# Designing a minibinder for a Bacteroidota rhodanese-related sulfurtransferase

Target (possibly one domain of the protein): MKKIITIFLLSFSAGTALHAQQMYVQTHSDKIAVTPAIEKKLLNDIAQGKAYLVDVRTPEEYNLKHLKYAANINIKSADFADQVKKLDKNKQVYLYCHSGNRSGRAADSLQTLGYHLSYNIGALDSLTKAGFPVQ

Starting binder: DLSQFQGDPELLKFLVEQKQREAYVDFKKQVEKEGKVSKKAMLDYLNKIKKIVKEAGKELRKQIEKYLASQ

Predicted structure:
Amino acid sequence: MKKIITIFLLSFSAGTALHAQQMYVQTHSDKIAVTPAIEKKLLNDIAQGKAYLVDVRTPEEYNLKHLKYAANINIKSADFADQVKKLDKNKQVYLYCHSGNRSGRAADSLQTLGYHLSYNIGALDSLTKAGFPVQ
Amino acid sequence: DLSQFQGDPELLKFLVEQKQREAYVDFKKQVEKEGKVSKKAMLDYLNKIKKIVKEAGKELRKQIEKYLASQ
Repeated sequence: MKKIITIFLLSFSAGTALHAQQMYVQTHSDKIAVTPAIEKKLLNDIAQGKAYLVDVRTPEEYNLKHLKYAANINIKSADFADQVKKLDKNKQVYLYCHSGNRSGRAADSLQTLGYHLSYNIGALDSLTKAGFPVQ
Repeated sequence: DLSQFQGDPELLKFLVEQKQREAYVDFKKQVEKEGKVSKKAMLDYLNKIKKIVKEAGKELRKQIEKYLASQ
């Protein structure tokens, strides 16, 4: 059993093994640096229905200002996991908050719930600078 | 599709990671369907990872060739 896992990891280059390890473990500090090119990709995925854009801040913060197309799923809510379970596990989930901290915790939580296509994309202001439209 | 990376190394890295996670999701579905980790499911997963790495190399080569042609 250990030998099968070890052989699996050793049969890949260091770069491939690192990517596989990142797929199984993601911390709230692991944030994607969203460039304008990545922003364009994300918006296209959202428009095609391939991805969710999720604001994990409070409803009060969300109602004042949020990214266009974002749904609000407050990570501090007691029913956070129940709301997440409504999402299709086969779709990408892009998570953001004010500073990237809550969205990192949310990404870790989604991974535990089986949402392996979840990504911490960081802070609202950084995403606005990258070109995400606001409402 | 890795051809979308438009010569941006960070975008290529991001696209590769996404495709690898998608292959993992397919692997997990196969394991759930079969109720075990089969040799076939594992080989199919590894073959998808190999294809992703090969495709990434082709896109990087195209970028290098394009750069050299512009010199």

All structures and binding outcomes here come from a model's assessment of the interface, so they are predictions rather than measurements.

## Helix 1 and the binder's loops

Q: The starting binder is the first baseline. Its loop residue D8 hydrogen-bonds to target T35 and rests against target A37, while E17 (helix 1) grazes target Y119 and I49 (helix 2) grazes target T16. What do D8A, E17R and I49A do together?

A: The variant underperforms in silico, and the baseline stays. The model cannot place it reliably. Alanine cannot make D8's side-chain hydrogen bond, but the charge reversal or the shortened isoleucine could also be responsible.

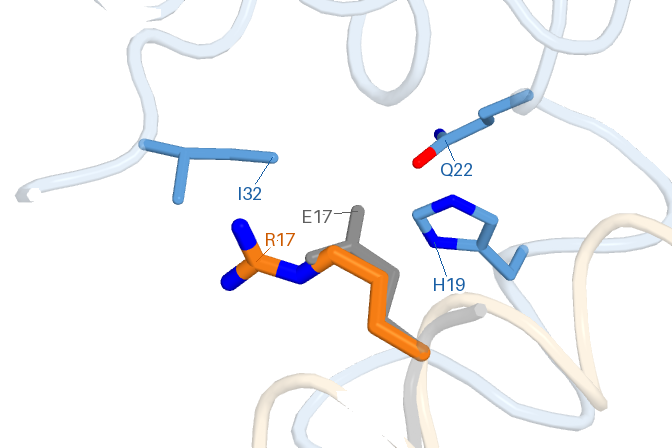
E17R near target H19, Q22 and I32, with the old side chain gray, the new one orange and target residues blue. Each close-up shows one of several predicted models, with close polar atoms joined by dashes; only those that persist from model to model count as bonds in the text.

Q: Binder E17 only brushes target Y119, and loop residue V53 has no lasting contact. How does E17N with V53H fare?

A: The calculation favors it, and both substitutions enter the baseline. N17 lightly touches target Y24 and Y119, while H53 stays free. The binder repositions, losing the contacts of F14 with target I38 and R21 with target M23. A small neutral amide may suit position 17, though the contacts do not explain the gain.

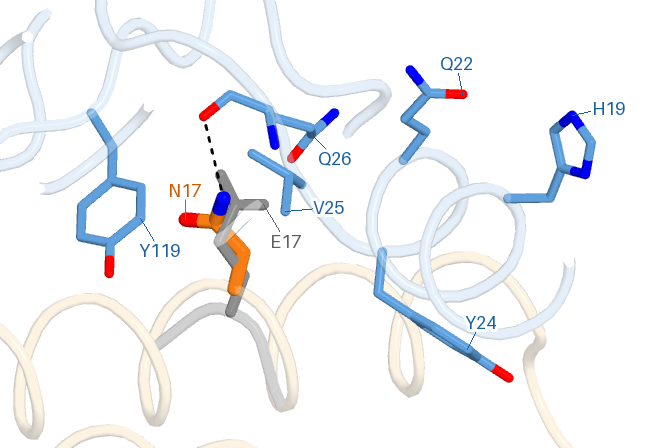
E17N with target Y24, V25, Q26 and Y119.

Q: Binder V37 lies in a loop and does not engage the target. What follows from V37P?

A: The prediction is essentially unchanged, so valine stays. Proline makes no contact either, although binder F14 regains target I38. The loop appears to tolerate a stiffer residue in this baseline.

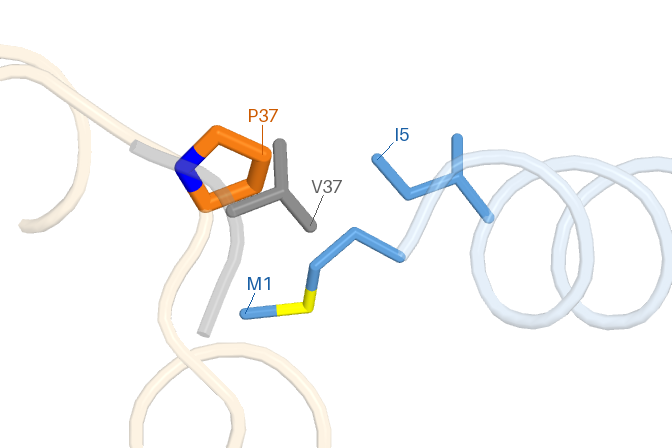
V37P with target M1 and I5.

Q: Binder K28, in helix 1, hydrogen-bonds to target H116. M42 (helix 2) and R61 (helix 3) have no stable contacts. What about K28E, M42L and R61K?

A: The variant comes out about level and is not kept. E28 also bonds to target H116, while L42 and K61 remain unengaged. The binder shifts, and its F14 meets target I38. Histidine can donate or accept a hydrogen bond, which may explain why either charge serves.

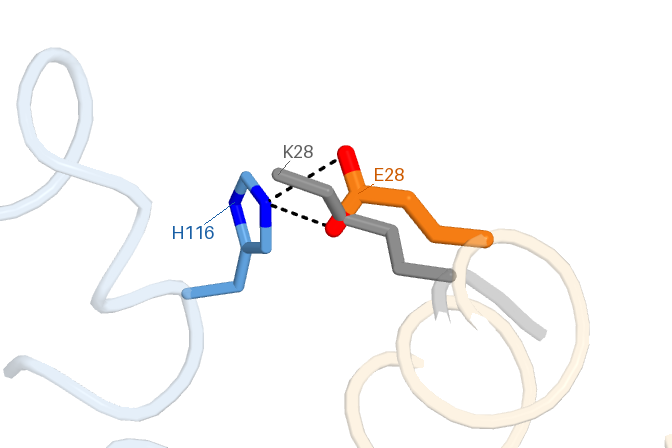
K28E beside target H116.

## The face of helix 1

Q: Along helix 1, L11 lies against target A37 and I38. Q18 hydrogen-bonds to target K41 and Y94 and touches Q92 and Y119. R21 bonds to target H28 and the S118 backbone and leans on Y119. What happens with L11R, Q18M and R21Y?

A: The calculation strongly disfavors the set, which is dropped. No dependable complex emerges. A charge arrives at a nonpolar patch just as two hydrogen-bonding side chains are replaced, and any of these changes could be costly.

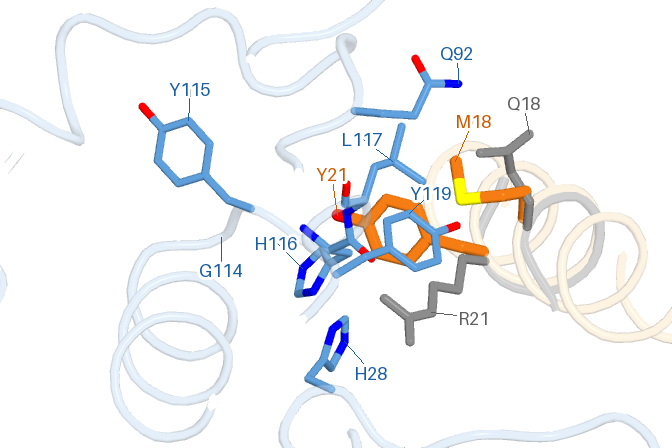
R21Y and Q18M, overlaid on the baseline pose, with target H28, Q92, H116, L117 and Y119.

Q: Binder F14 nestles among target I32, K41, L42, Y94 and Y119. How does F14W alone compare?

A: It underperforms in silico by a wide margin, and F14 stays. The model finds no convincing placement. Tryptophan's double ring is probably too bulky for this largely hydrophobic pocket.

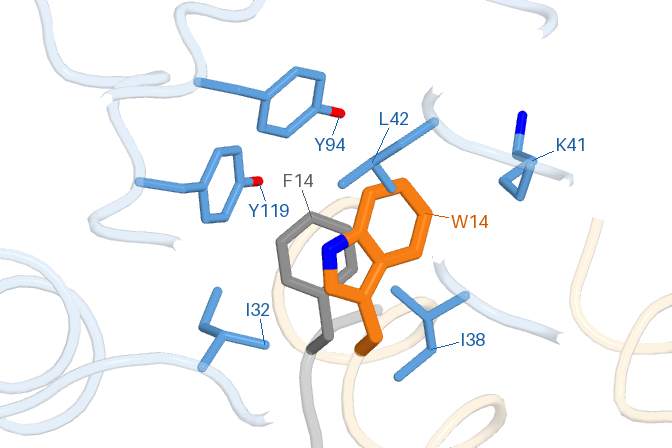
F14W among target I32, I38, K41, L42, Y94 and Y119.

Q: Binder E10, early in helix 1, rests against target T35. What does E10Y do?

A: The calculation shows no real preference, and E10 remains. The tyrosine keeps target T35 and adds A33. This seems to be an edge position, with room for a ring but little reward for it.

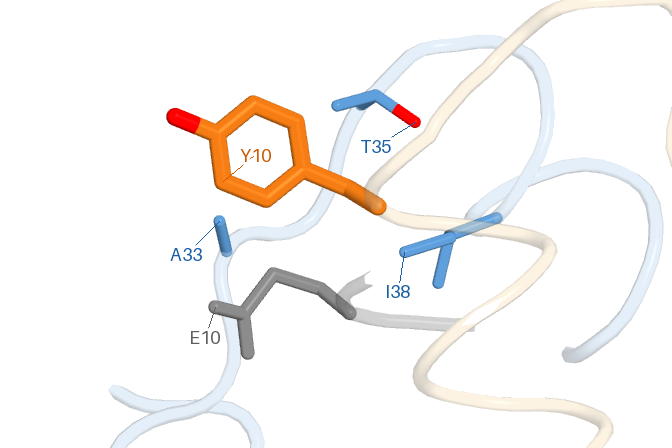
E10Y with target A33, T35 and I38.

Q: Binder Q20 (helix 1) and M42 (helix 2) make no sustained contact, and K28 bonds to target H116. How do Q20M, K28E and M42L fare?

A: This variant outperforms the baseline in silico, and all three substitutions carry forward. In an adjusted pose, M20 grazes target Q21, E28 keeps the H116 bond and L42 meets target A14. Binder E22 now bonds to target Q92 and touches L117. K28E and M42L were neutral alongside R61K, which points toward helix-friendly M20 without isolating it.

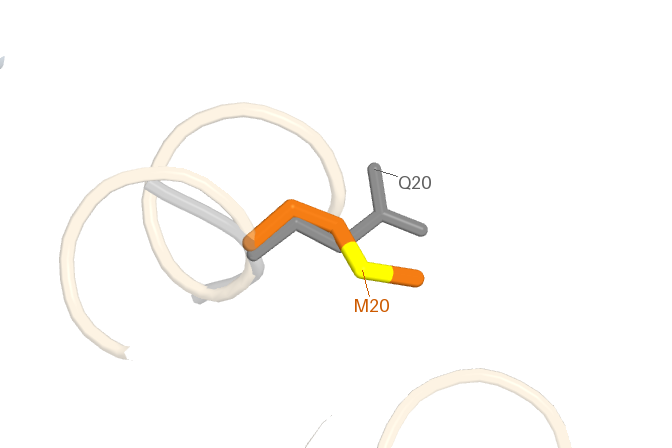
Q20M, with the earlier binder overlaid on the new pose and no target residue near enough to show.

Q: Binder F14 sits among target I32, L42, Y94 and Y119. Q18 bonds to target K41 and Y94, and the binder's own L42 touches target A14. What results from F14H, Q18N and L42I?

A: The outcome is roughly a tie, leaving the baseline in place. The binder moves, and H14 stays in the pocket with a hydrogen bond to target Y94. N18 bonds to target Q92 and Y119 instead, I42 loses contact, and binder E22 gives up its Q92 bond. Gains and losses plausibly cancel.

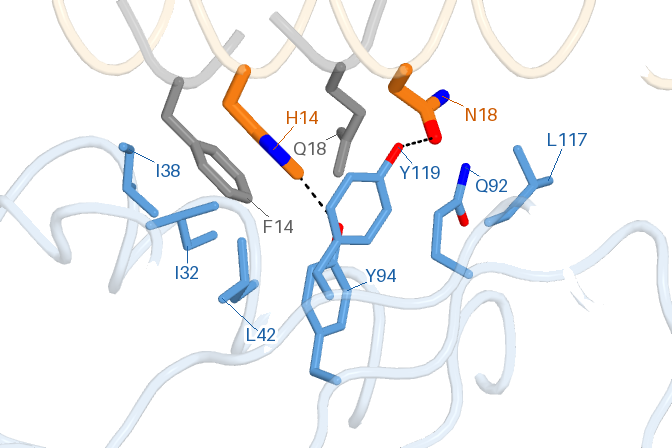
F14H and Q18N with target I32, L42, Q92, Y94 and Y119.

Q: Binder R21 lies against target H28 and Y119 and bonds to the S118 backbone. Its neighbor E22 bonds to target Q92 and touches L117. What is predicted for R21E with E22D?

A: The pair is heavily disfavored by the calculation and discarded. The model cannot settle on a binding mode. Glutamate cannot donate a hydrogen bond to a backbone carbonyl as arginine can, and aspartate may be too short to reach target Q92.

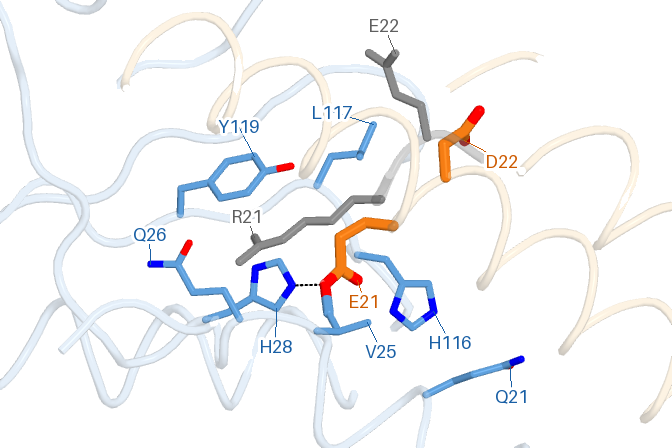
R21E and E22D with target H28, H116, L117 and Y119.

## The N-terminal loop and helices 1 and 2

Q: Binder D8 bonds to target T35 and touches A37, L15 rests on target K41, and R21 holds target H28, S118 and Y119. How do D8N, L15R and R21M perform?

A: They underperform severely in silico and are not retained. No trustworthy pose is found. R15 would put a positive charge beside target K41, and methionine lacks arginine's hydrogen-bond donors. Each variant replacing R21 has done badly, though always with other substitutions present.

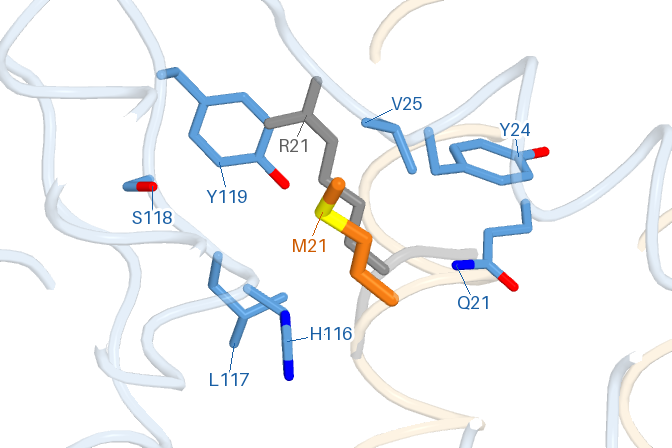
R21M with target H116, L117, S118 and Y119.

Q: Binder D8 engages target T35 and A37, while Y45 in helix 2 just reaches target Q21. What about D8N with Y45L?

A: The calculation strongly disfavors this pair, so the baseline holds. N8 only skims target A37, and L45 has no partner. Despite some new contacts elsewhere, binder E10 loses target T35, and F14 loses target Y94 and Y119. That loosening of the pocket may account for the drop, but either substitution could cause it.

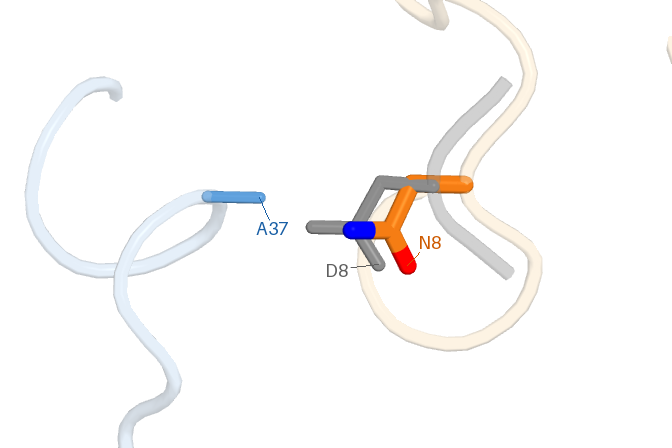
D8N near target A37, with the earlier binder overlaid on the new pose.

Q: Binder E10 touches target T35, and F14 occupies the pocket at target I32, L42, Y94 and Y119. How does E10L with F14W turn out?

A: It falls far below the baseline in silico and is set aside. The placement is unreliable. F14W was just as damaging alone, so crowding of the pocket is the likely cause, and E10L evidently does not rescue it.

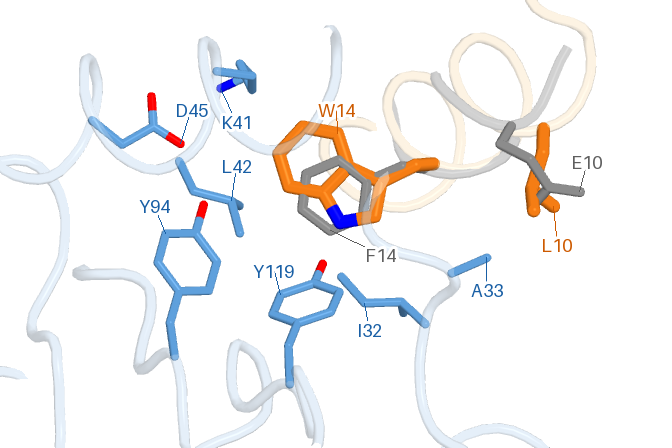
F14W and E10L, overlaid on the baseline pose, with target I32, A33, L42, Y94 and Y119.

Q: Binder Q4, in the N-terminal loop, brushes target K41, and Y45 brushes target Q21. What do Q4Y and Y45S do?

A: The variant is disfavored by the calculation and not adopted. Y4 lies against target K41 and bonds to its backbone, S45 bonds to target Q21, and binder L42 reaches target L18. Binder L11, however, loses target A37. New hydrogen bonds need not improve a prediction, and Y45's ring may matter more than its light contact suggests.

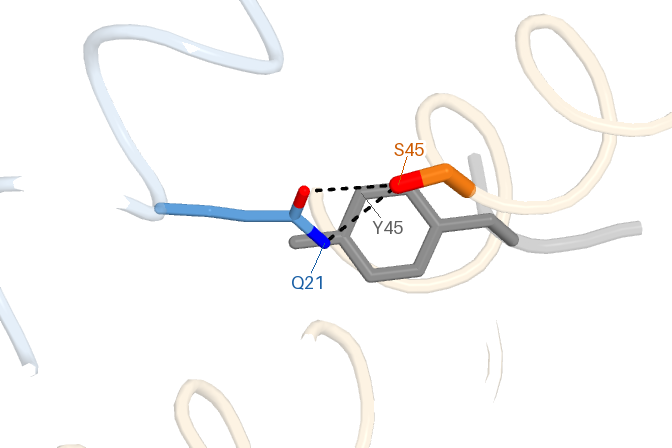
Y45S beside target Q21.

## The Y94 pocket and helix 3

Q: Binder F14 contacts target I32, L42, Y94 and Y119. What does F14H do by itself?

A: It outperforms the baseline in silico and is carried forward. H14 touches target I32, K41, Y94 and Y119 and hydrogen-bonds to Y94. As the binder resettles, Q18 loses its bond to target Y94 and E22 its bond to target Q92. A compact ring that can pair with the tyrosine hydroxyl seems to suit this pose. The earlier tie suggests that Q18N and L42I together offset the benefit.

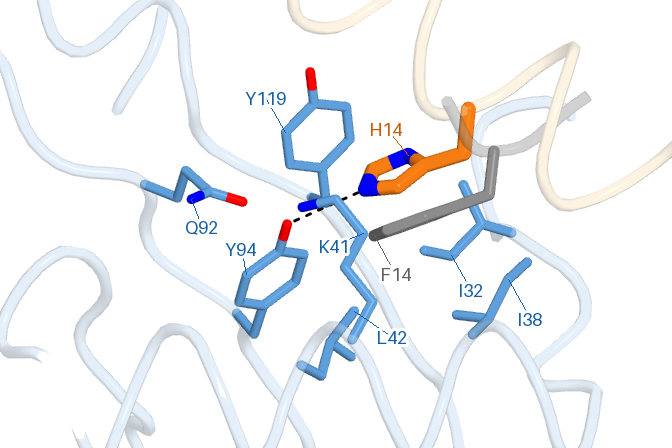
F14H among target I32, K41, L42, Y94 and Y119.

Q: Neither binder V37, in its loop, nor E55, in helix 3, holds a contact with the target. How do V37P and E55L fare?

A: The variant underperforms sharply in silico, and neither substitution is kept. Both new residues also stay clear of the target, so contacts offer no explanation. V37P was neutral on an earlier baseline, which casts suspicion on E55L or the combination.

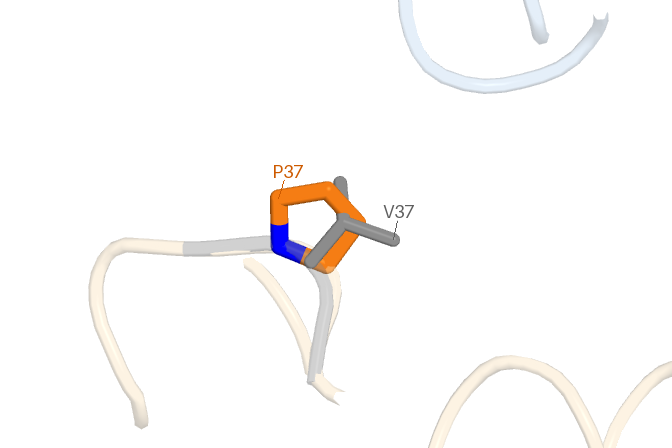
V37P, with the earlier binder overlaid on the new pose and no target residue within drawing distance.

Q: Binder H14 sits in the pocket, bonded to target Y94, while G57 and E59 in helix 3 are unengaged. What comes of H14F, G57A and E59F?

A: The calculation favors this variant, which becomes the baseline. F14 contacts target I32, I38, L42, Y94 and Y119, F59 meets target L18, and A57 has no partner. The binder repositions: K13 gains target Y24 and Q26, N17 gains target V25, and D8 loses its contacts. Histidine did better in the direct comparison, so the gain may come from alanine steadying helix 3, from F59's hydrophobic contact, or from phenylalanine suiting the new pose.

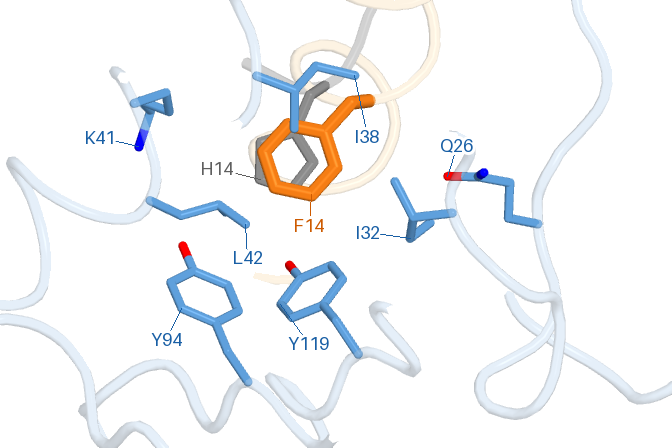
H14F among target I32, I38, L42, Y94 and Y119.

## The whole interface

That variant is the best overall, with a confidently modelled interface and predicted binding far better than the start's. It carries E17N, Q20M, K28E, M42L, V53H, G57A and E59F.

Final binder: DLSQFQGDPELLKFLVNQKMREAYVDFEKQVEKEGKVSKKALLDYLNKIKKIHKEAAKFLRKQIEKYLASQ

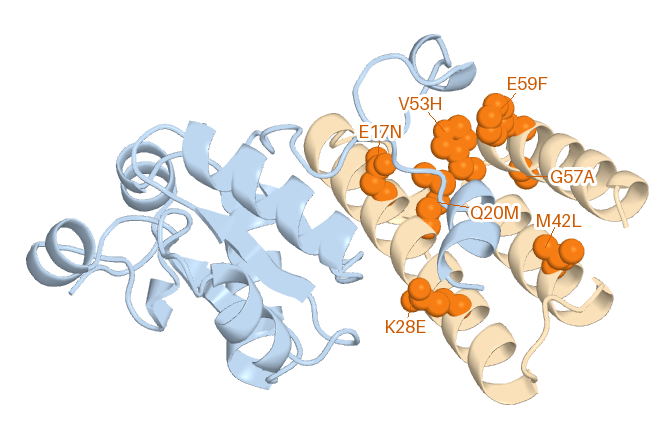
The final complex, with the target pale blue, the binder pale orange and side chains that differ from the start as orange spheres.

The predictions favor a binder whose helix 1 places a single ring, phenylalanine or histidine, at position 14 in the pocket formed by target I32, Y94 and Y119. Leucines at 11 and 15 flank it, covering target A37, I38 and K41. Farther along, the favored side chains are polar: N17 bonds to target Q26, Q18 to target K41 and Y94, E22 to target Q92, and R21 to the backbone of target Q26, T27 and S118.

In the final model, aromatic and aliphatic residues also cover the target's hydrophobic N-terminal stretch. Binder Y24, F27, L42, Y45, L60, I64 and Y67 surround target F8, and F59 meets target L18. Most of these positions were never varied, so their importance is inferred from the structure. Binder positions 10 and 28 appear more permissive.

The clearest thing to avoid, by these predictions, is tryptophan at binder position 14. Variants that replace R21, Y45 or D8, put arginine at 11 or 15, or put leucine at 55 are also disfavored, although each carries other substitutions, and D8 no longer touches the target in the final pose.